Side chain swaps in a nanobody against a J domain-containing protein

The surface this nanobody covers on its target, a J domain-containing protein, is mostly helical. Leucines and an isoleucine lie among charged side chains there, and a loop near the N terminus runs along one edge.

Target sequence: MHAKPPITMITDDSAYEILQVDKTASSEEILEKYEQLKSAYKKVRADTEDLRTKLAYQLKQIELDDAYLYLKKYQKL

Starting nanobody: QVQLQESGGGLVQAGGSLRLSCTTSGFTYRYSLSSWFRQAPGEEREFVGAILSTSGISDYADSVKGRFTISRDNAKNTFYLQMNSLKTEDTAVYYCARGFVRGPLRDFDVWGQGTQVTVSS

Folding the sequences together gives this model.
């Protein structure tokens, strides 16, 4: 099943998916996972010599930050 | 069903300029990387440069830095490669590509068909 392209922005479902946490996760679990992913993405950017990979992981960091800010603003964080 | 189409290729004298366009149709996701690659006969495909859709951060291969600039017009779903101070070694088929970043999903790229750029001395 390939529905219309749905996502141009962060939503409830996509925010939890991007952060790789269950919708029942506590605010502490969400923050911990956010910091874990942020650190991992930073390490990839630092370790690679491939310019395209650097740019892709900058983009992943921006997406991650937006997802965390979404949850912080609209959920119980 | 994302599709990319290049245009603007052609024959140009060394020292000249040329602007390539890449128009996207179909699905678009905010967190994307708009890229140009090139491939000369008998060579591997080479990354030329890219721009982030979110922030306009861009970077370029050393061989083209200072001569090539990527820009975008999000309203037209189009991004561009402005090529200045062209050299014969810039002769190649130029491909546009969009890379999509989607959280835990795998990144994927969509490619155009390519447009020939020939720089004559």
């Amino acid at each position: 099943m390939h529905a219309k392209p749905p996502i141009t922005m962060i939503t409830d479902d996509s925010a939890y998916e991007i952060l790789q946490v269950d919708k029942t996760a506590s605010s502490e679990e969400i923050l911990e996972k956010y910091e874990q992913l942020k650190s991992a993405y930073k390490k990839v950017r630092a370790d690679t010599e491939d310019l395209r990979t650097k740019l892709a992981y900058q983009l992943k960091q921006i997406e991650l930050d937006d997802a965390y800010l979404y949850l912080k603003k609209y959920q119980k964080l | 069903q994302v599709q990319l189409q290049e245009s603007g290729g052609g024959l140009v004298q060394a020292g000249g300029s040329l602007r390539l366009s890449c128009t996207t149709s179909g699905f678009t996701y905010r967190y994307s990387l708009s890229s140009w690659f090139r491939q000369a006969p008998g060579e591997e495909r080479e990354f030329v440069g890219a721009i982030l859709s979110t922030s306009g951060i861009s970077d370029y291969a050393d061989s083209v830095k200072g001569r090539f600039t990527i820009s975008r017009d999000n309203a037209k779903n189009t991004f561009y490669l402005q090529m200045n101070s062209l050299k014969t070694e810039d002769t190649a088929v130029y491909y546009c590509a969009r890379g999509f970043v989607r959280g835990p999903l795998r990144d994927f790229d969509v490619w155009g068909q390519g447009t020939q750029v020939t720089v004559s001395s």

Numbering is sequential along each chain and follows no antibody scheme. At the start, all three of the nanobody's binding loops (CDRs) and part of its framework meet the target, mainly between target residues L51 and D66. Each round alters the working design, meaning the best one so far, and is compared with it. All structures and outcomes here are computed from predicted models of the interface, and none is measured.

Round 1 makes the swap Y29F in CDR1, and the variant is predicted to bind far more weakly. The binder's Y29 hydrogen bonds to the target's E63, and phenylalanine keeps the ring but lacks the hydroxyl. The variant cannot be placed reliably on the target, which suggests that this bond helps to position the loop. Y29 stays.

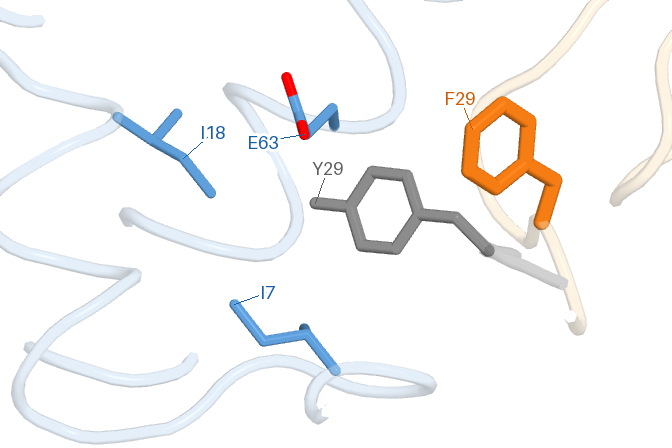
Y29F laid onto the earlier pose near target I7, I18 and E63, with the old side chain gray, the new one orange and the target's residues blue. Dashes in these pictures mark polar contacts in a single prediction; a bond that most other predictions lack is treated as absent in the text.

Round 2 tries T54V in CDR2, and predicted affinity is higher. Both side chains rest against the target's I62. Valine has nearly the shape of threonine with a methyl in place of the hydroxyl, so it probably makes a better neighbor for isoleucine. A salt bridge between binder D109 and target R52 disappears, but the net effect is favorable and V54 joins the working design.

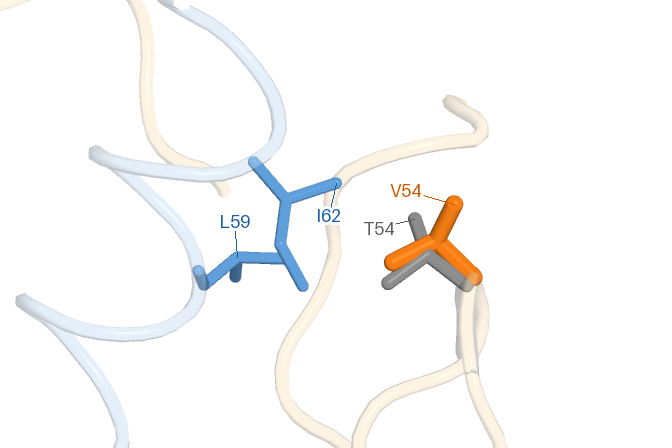
T54V beside the target's L59 and I62.

In round 3, Y31L in CDR1 is predicted to destabilize the complex greatly. The binder's Y31 lies against target I10, L59, I62, E63 and D66, and hydrogen bonds to D66. Leucine offers neither a flat ring nor a polar tip, and no trustworthy binding arrangement emerges. Being hydrophobic is apparently not enough here, so the swap is dropped.

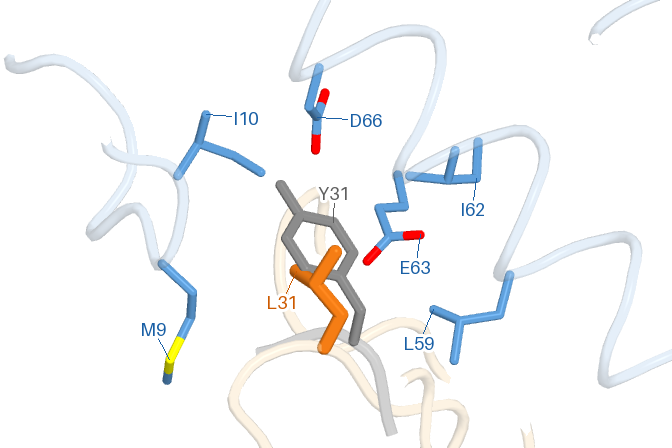
Y31L with target M9, I10, L59, I62, E63 and D66.

Round 4 tests Y31W, and predicted affinity is much lower. Tryptophan is aromatic and can donate a hydrogen bond, yet the nanobody's placement becomes uncertain. The larger ring may fit poorly between target I10 and I62, and its NH may be unable to reach D66 as the tyrosine hydroxyl does. The working design keeps Y31.

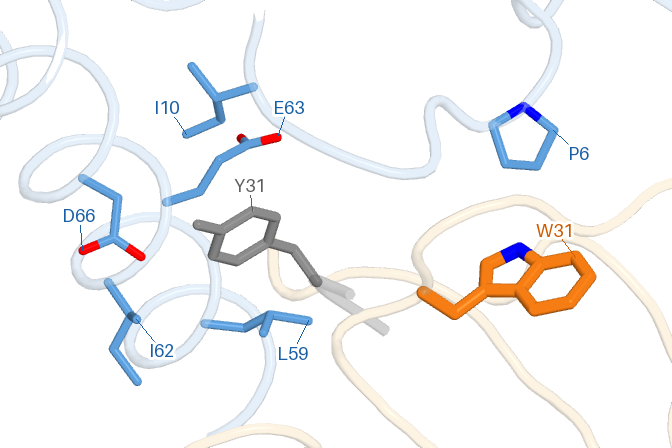
Y31W overlaid on the earlier pose, among target P6, I10, L59, I62, E63 and D66.

Round 5 pairs R106W with F108I in CDR3, and the variant is predicted to bind more weakly. Binder R106 only grazes target K60, whereas W106 settles against target R52 and A56. Position 108 has no lasting contact in either form. Binder L33 and V101 gain some packing, but the G103 backbone loses its hydrogen bond to target E63, and binder Y29 and P104 come away from target I7 and Q20, respectively. The new packing seems not to repay those losses, though neither swap can be blamed alone. Both are discarded.

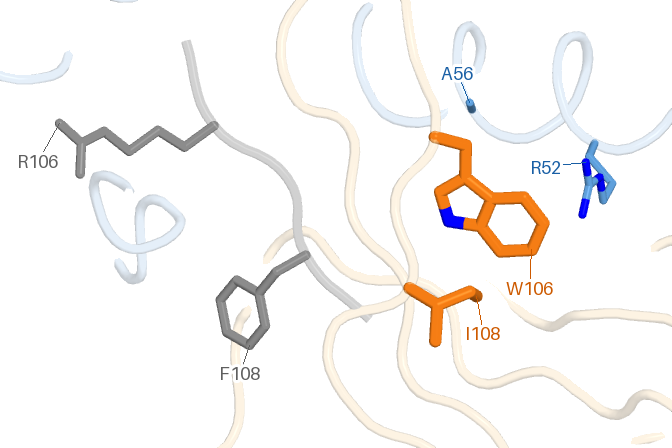
R106W and F108I near target R52 and A56, with the old binder laid onto the new pose.

Round 6 introduces L52M in CDR2, and predicted affinity falls sharply. The binder's L52 nestles against L55, Q58 and L59 on the target helix. Methionine is similarly hydrophobic but longer and more flexible, and it yields no dependable model of the complex. The patch probably suits leucine's compact, branched shape, and L52 remains.

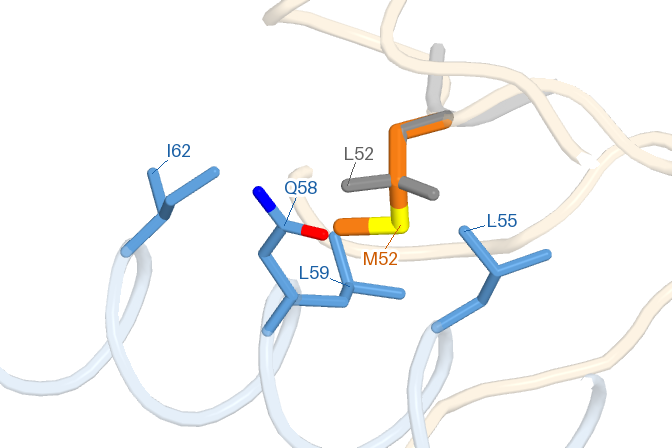
L52M superimposed on the earlier pose, with target L55, Q58, L59 and I62.

Round 7 combines V54L in CDR2 with F100W in CDR3, and the pair is predicted to destabilize the complex. Although larger than valine, L54 keeps only a glancing contact with target I62. W100 just reaches target P6, where F100 has no regular partner. A looser fit against I62 is a plausible cause, but the swaps are not tested apart. Neither is carried forward.

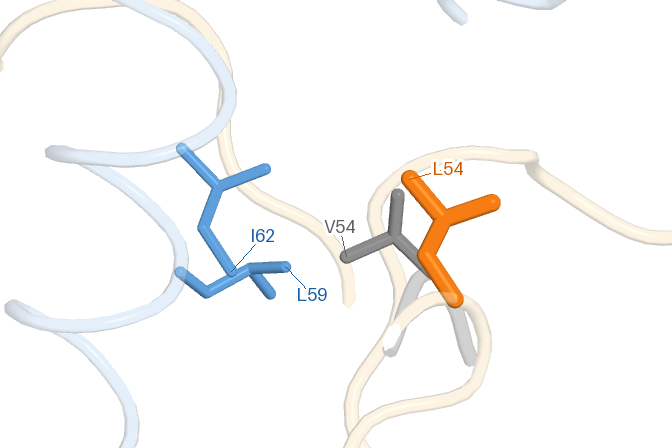
V54L next to target L59 and I62.

In round 8, F108L in CDR3 leaves predicted affinity about the same. Neither side chain engages the target consistently, which may be why the exchange matters so little. Binder Y29 loses its packing against target E63 at no evident cost. With nothing gained, the working design retains F108.

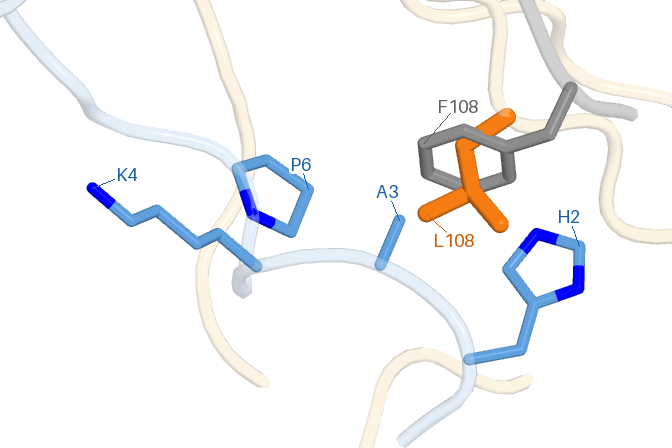
F108L with the target's H2, A3, K4 and P6.

Round 9 makes the swap Y31H, and the variant is predicted to bind much more weakly. Histidine has both a ring and hydrogen bonding groups, but it is shorter and more polar than tyrosine. It may be unable to cover target I10 and I62 while also reaching D66, although there is no reliable structure in which to check this. The swap is set aside.

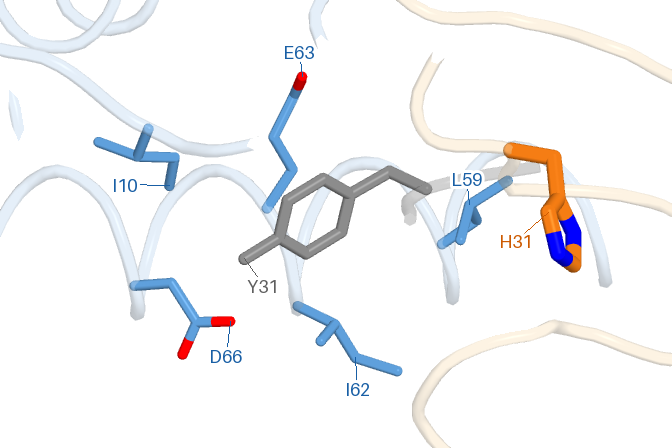
Y31H placed on the earlier pose, among target I10, L59, I62, E63 and D66.

Round 10 tries Y31S, and predicted affinity is far lower. Serine keeps a hydroxyl but holds it close to the backbone, presumably too far from target D66, and it has no ring to lay against the helix. The prediction settles on no clear binding mode, and tyrosine stays.

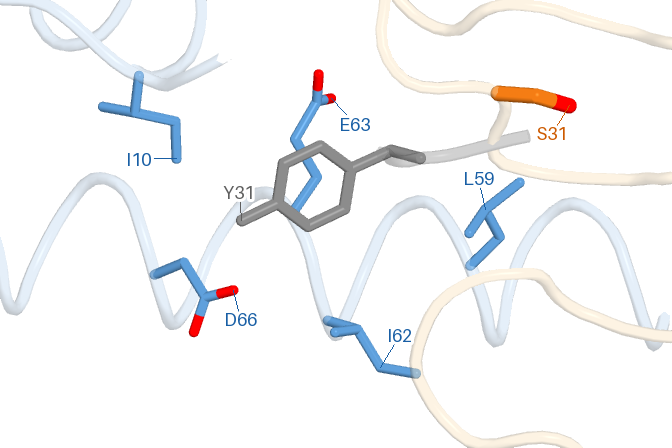
Y31S laid onto the earlier pose, with target I10, L59, I62, E63 and D66.

Round 11 brings G99L into CDR3, and it is predicted to stabilize the complex. Glycine has no sustained contact, while leucine reaches lightly to target R52, A56 and L59. The salt bridge from binder D109 to target R52 returns, and binder Y29 gives up packing against target E63. Since the new contacts are faint, leucine may help as much by steadying the base of the loop as by filling space. L99 enters the working design alongside V54.

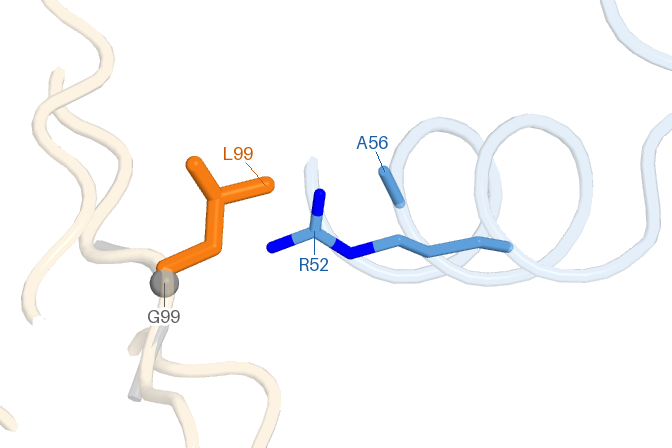
G99L beside target R52 and A56.

In round 12, Y31K is predicted to weaken binding greatly. Lysine could in principle pair with the target's acidic E63 or D66, but no convincing complex forms in the prediction. A flexible, charged chain seems a poor substitute for a ring that also covers target I10, L59 and I62. The working design is unchanged.

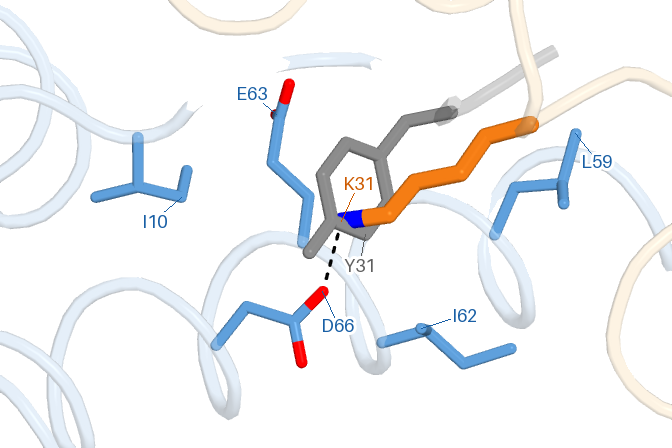
Y31K among the target's I10, L59, I62, E63 and D66.

Round 13 joins V101A and L105D in CDR3, and the variant is predicted to bind more tightly. Binder V101 contacts target L59 and K60, while the smaller alanine keeps only L59. L105 has no regular contact, while D105 brushes target Q20 and K60. Elsewhere, the backbone of binder P104 gains a hydrogen bond to target K60 and binder L99 closes up against target A56, although Y31 loses its contact with target L59. Alanine may make room around K60, and aspartate may complement its charge, but their contributions cannot be separated. Both are carried forward.

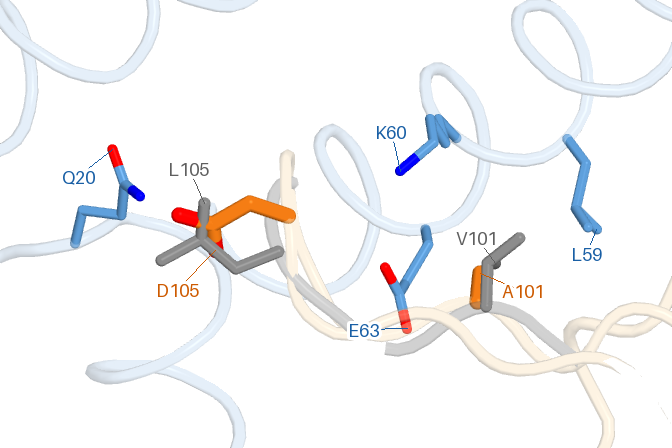
V101A and L105D with target Q20, L59, K60 and E63.

Round 14 couples Y31G in CDR1 with D107Y in CDR3, and predicted affinity is much lower. Glycine gives up the tyrosine's packing and its hydrogen bond to target D66. Position 107 trades a salt bridge with target K60 for contact with target T53 and Y57, and the nanobody sits differently on the target. The other swaps at position 31 suggest that Y31G could be enough to do this, so the cost of D107Y itself is unknown. Neither is kept.

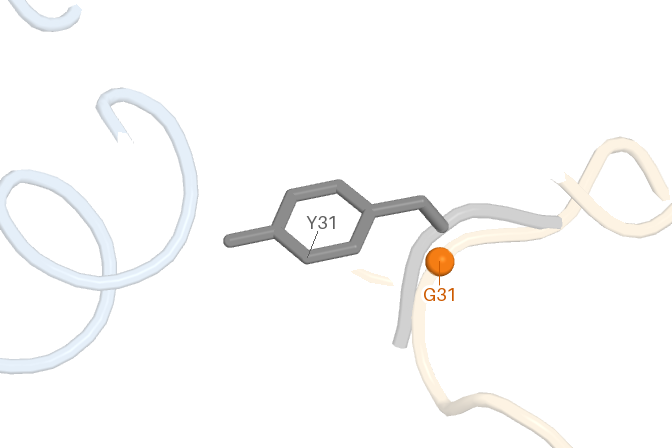
Y31G with the old binder laid onto the new pose and no target residue near enough to draw.

Round 15 tests G103V in CDR3, and it is predicted to destabilize the complex. The backbone of binder G103 hydrogen bonds to target K60 and E63, whereas valine holds no persistent contact. Binder L99, R102 and P104 also lose their packing against target A56, E17 and L37, respectively. Glycine probably permits a close approach or a backbone turn that a branched side chain hinders, so G103 stays.

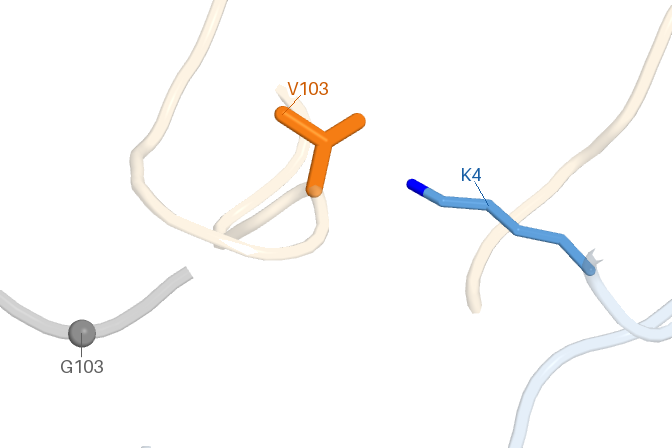
G103V near target K4, with the old binder overlaid on the new pose.

Round 16 makes V54K in CDR2 and R106S in CDR3, and the variant is predicted to bind more weakly. K54 exchanges packing against target I62 for a salt bridge with target D66. In the working design R106 now forms a salt bridge with target E17, which serine loses, and binder R102 stops packing against E17 too. The new charge pair apparently does not offset these combined losses, and both swaps are dropped.

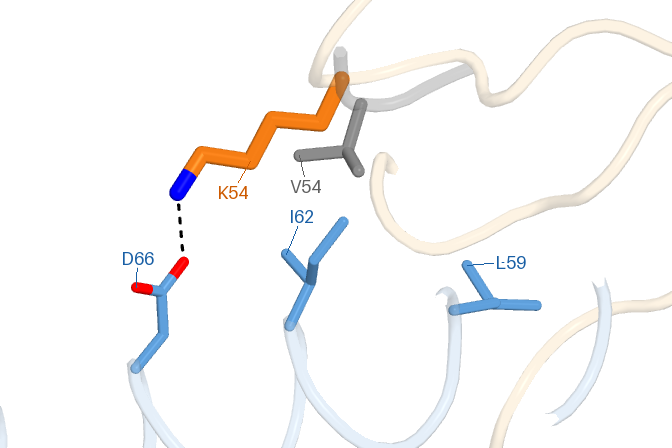
V54K with the target's L59, I62 and D66.

In round 17, P104A in CDR3 leaves predicted binding essentially unchanged. Proline lies against target Q20, L37 and Y41, and its backbone hydrogen bonds to target K60. Alanine loses the Q20 and L37 contacts, keeps the others and adds a backbone hydrogen bond to Y41, while binder Y29 regains packing against target E63. The gains and losses may roughly cancel. P104 remains in the working design.

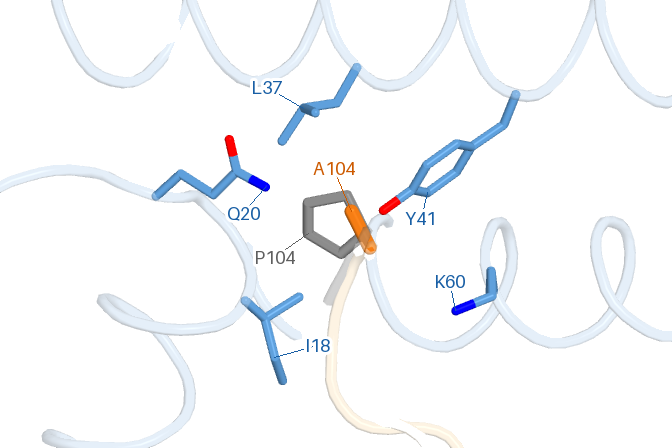
P104A among target I18, Q20, L37, Y41 and K60.

Round 18 tries S32R in CDR1, and predicted affinity drops steeply. The binder's S32 only skims target L59, and with arginine the nanobody has no well-defined position on the target. That faint contact does not explain so large a loss, but there may be no room for a long, charged side chain here. Serine is retained.

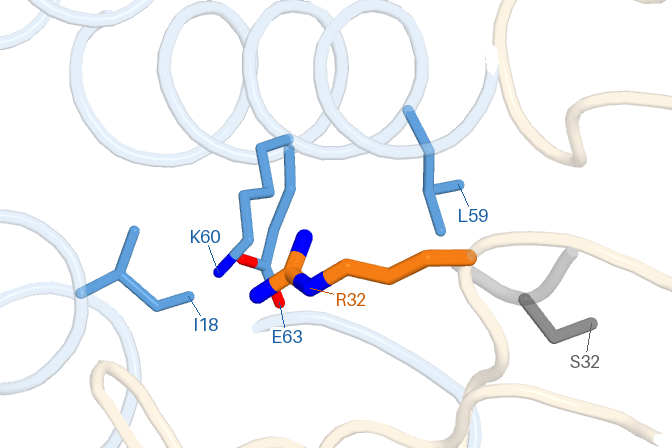
S32R set onto the earlier pose, near target I18, L59, K60 and E63.

Round 19 combines S32H in CDR1 with S55Y in CDR2, and predicted affinity holds about level. Histidine skims target L59 much as serine does, while Y55 turns a marginal contact with target I62 into fuller packing. Binder Y29, R30 and Y31 also gain packing against target E63, I7 and L59, respectively. The contacts do not explain why this brings no benefit, and neither swap is adopted.

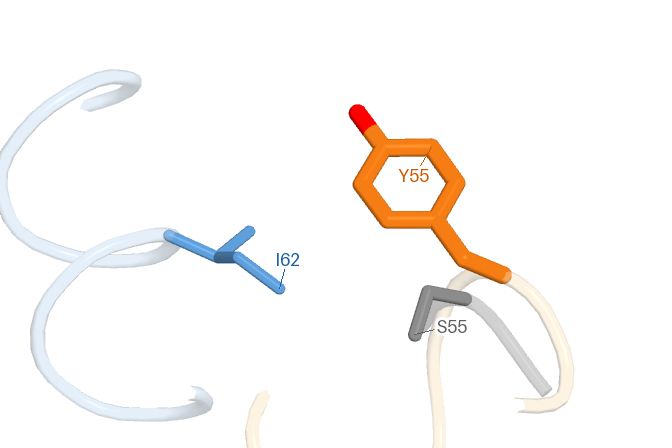
S55Y beside the target's I62.

The best design overall is the one from round 13. It carries T54V, G99L, V101A and L105D, and it is predicted to bind far more tightly than the start, with a confidently modelled interface.

Final nanobody: QVQLQESGGGLVQAGGSLRLSCTTSGFTYRYSLSSWFRQAPGEEREFVGAILSVSGISDYADSVKGRFTISRDNAKNTFYLQMNSLKTEDTAVYYCARLFARGPDRDFDVWGQGTQVTVSS

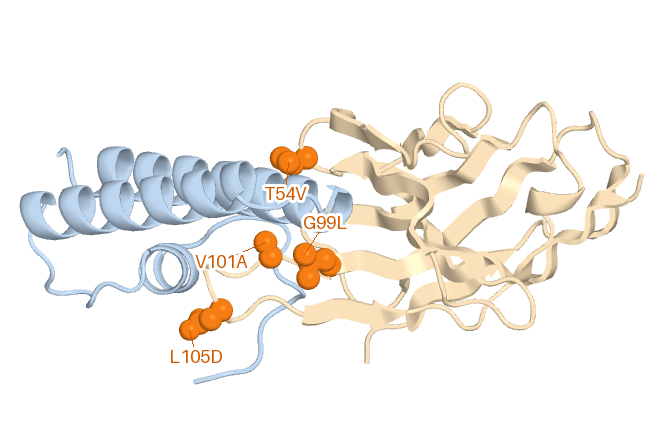
The whole final complex, with the target pale blue, the binder pale orange and the side chains that differ from the start as orange spheres.

Against this target, the predictions favor a binder that covers the hydrophobic face of the helix and hydrogen bonds to the charged residues around it. In CDR1 that means tyrosine at 29 for target E63, and tyrosine at 31 to lie against target I10 and I62 while reaching D66. In CDR2 they favor compact, branched hydrophobic side chains, with leucine at 52 against target L55, Q58 and L59 and valine at 54 against I62. Binder L33, F37 and F47 cover the stretch from target L51 to A56, though no swap tests them.

In CDR3, the predictions favor leucine at 99 beside target A56, alanine at 101 together with aspartate at 105, and glycine at 103 so that the backbone can meet target K60 and E63. Binder R102 and R106 pair with target E17, and binder D107 with target K60. These charges look worth keeping, although none is changed on its own. Alanine at 104 and leucine at 108 are tolerated.

The swaps to avoid, by these predictions, are replacements of Y31, loss of the hydroxyl at 29, methionine at 52, arginine at 32 and valine at 103. Added bulk also calls for caution, since extra packing does not reliably raise predicted affinity, especially where it comes at the expense of the backbone hydrogen bonds from CDR3.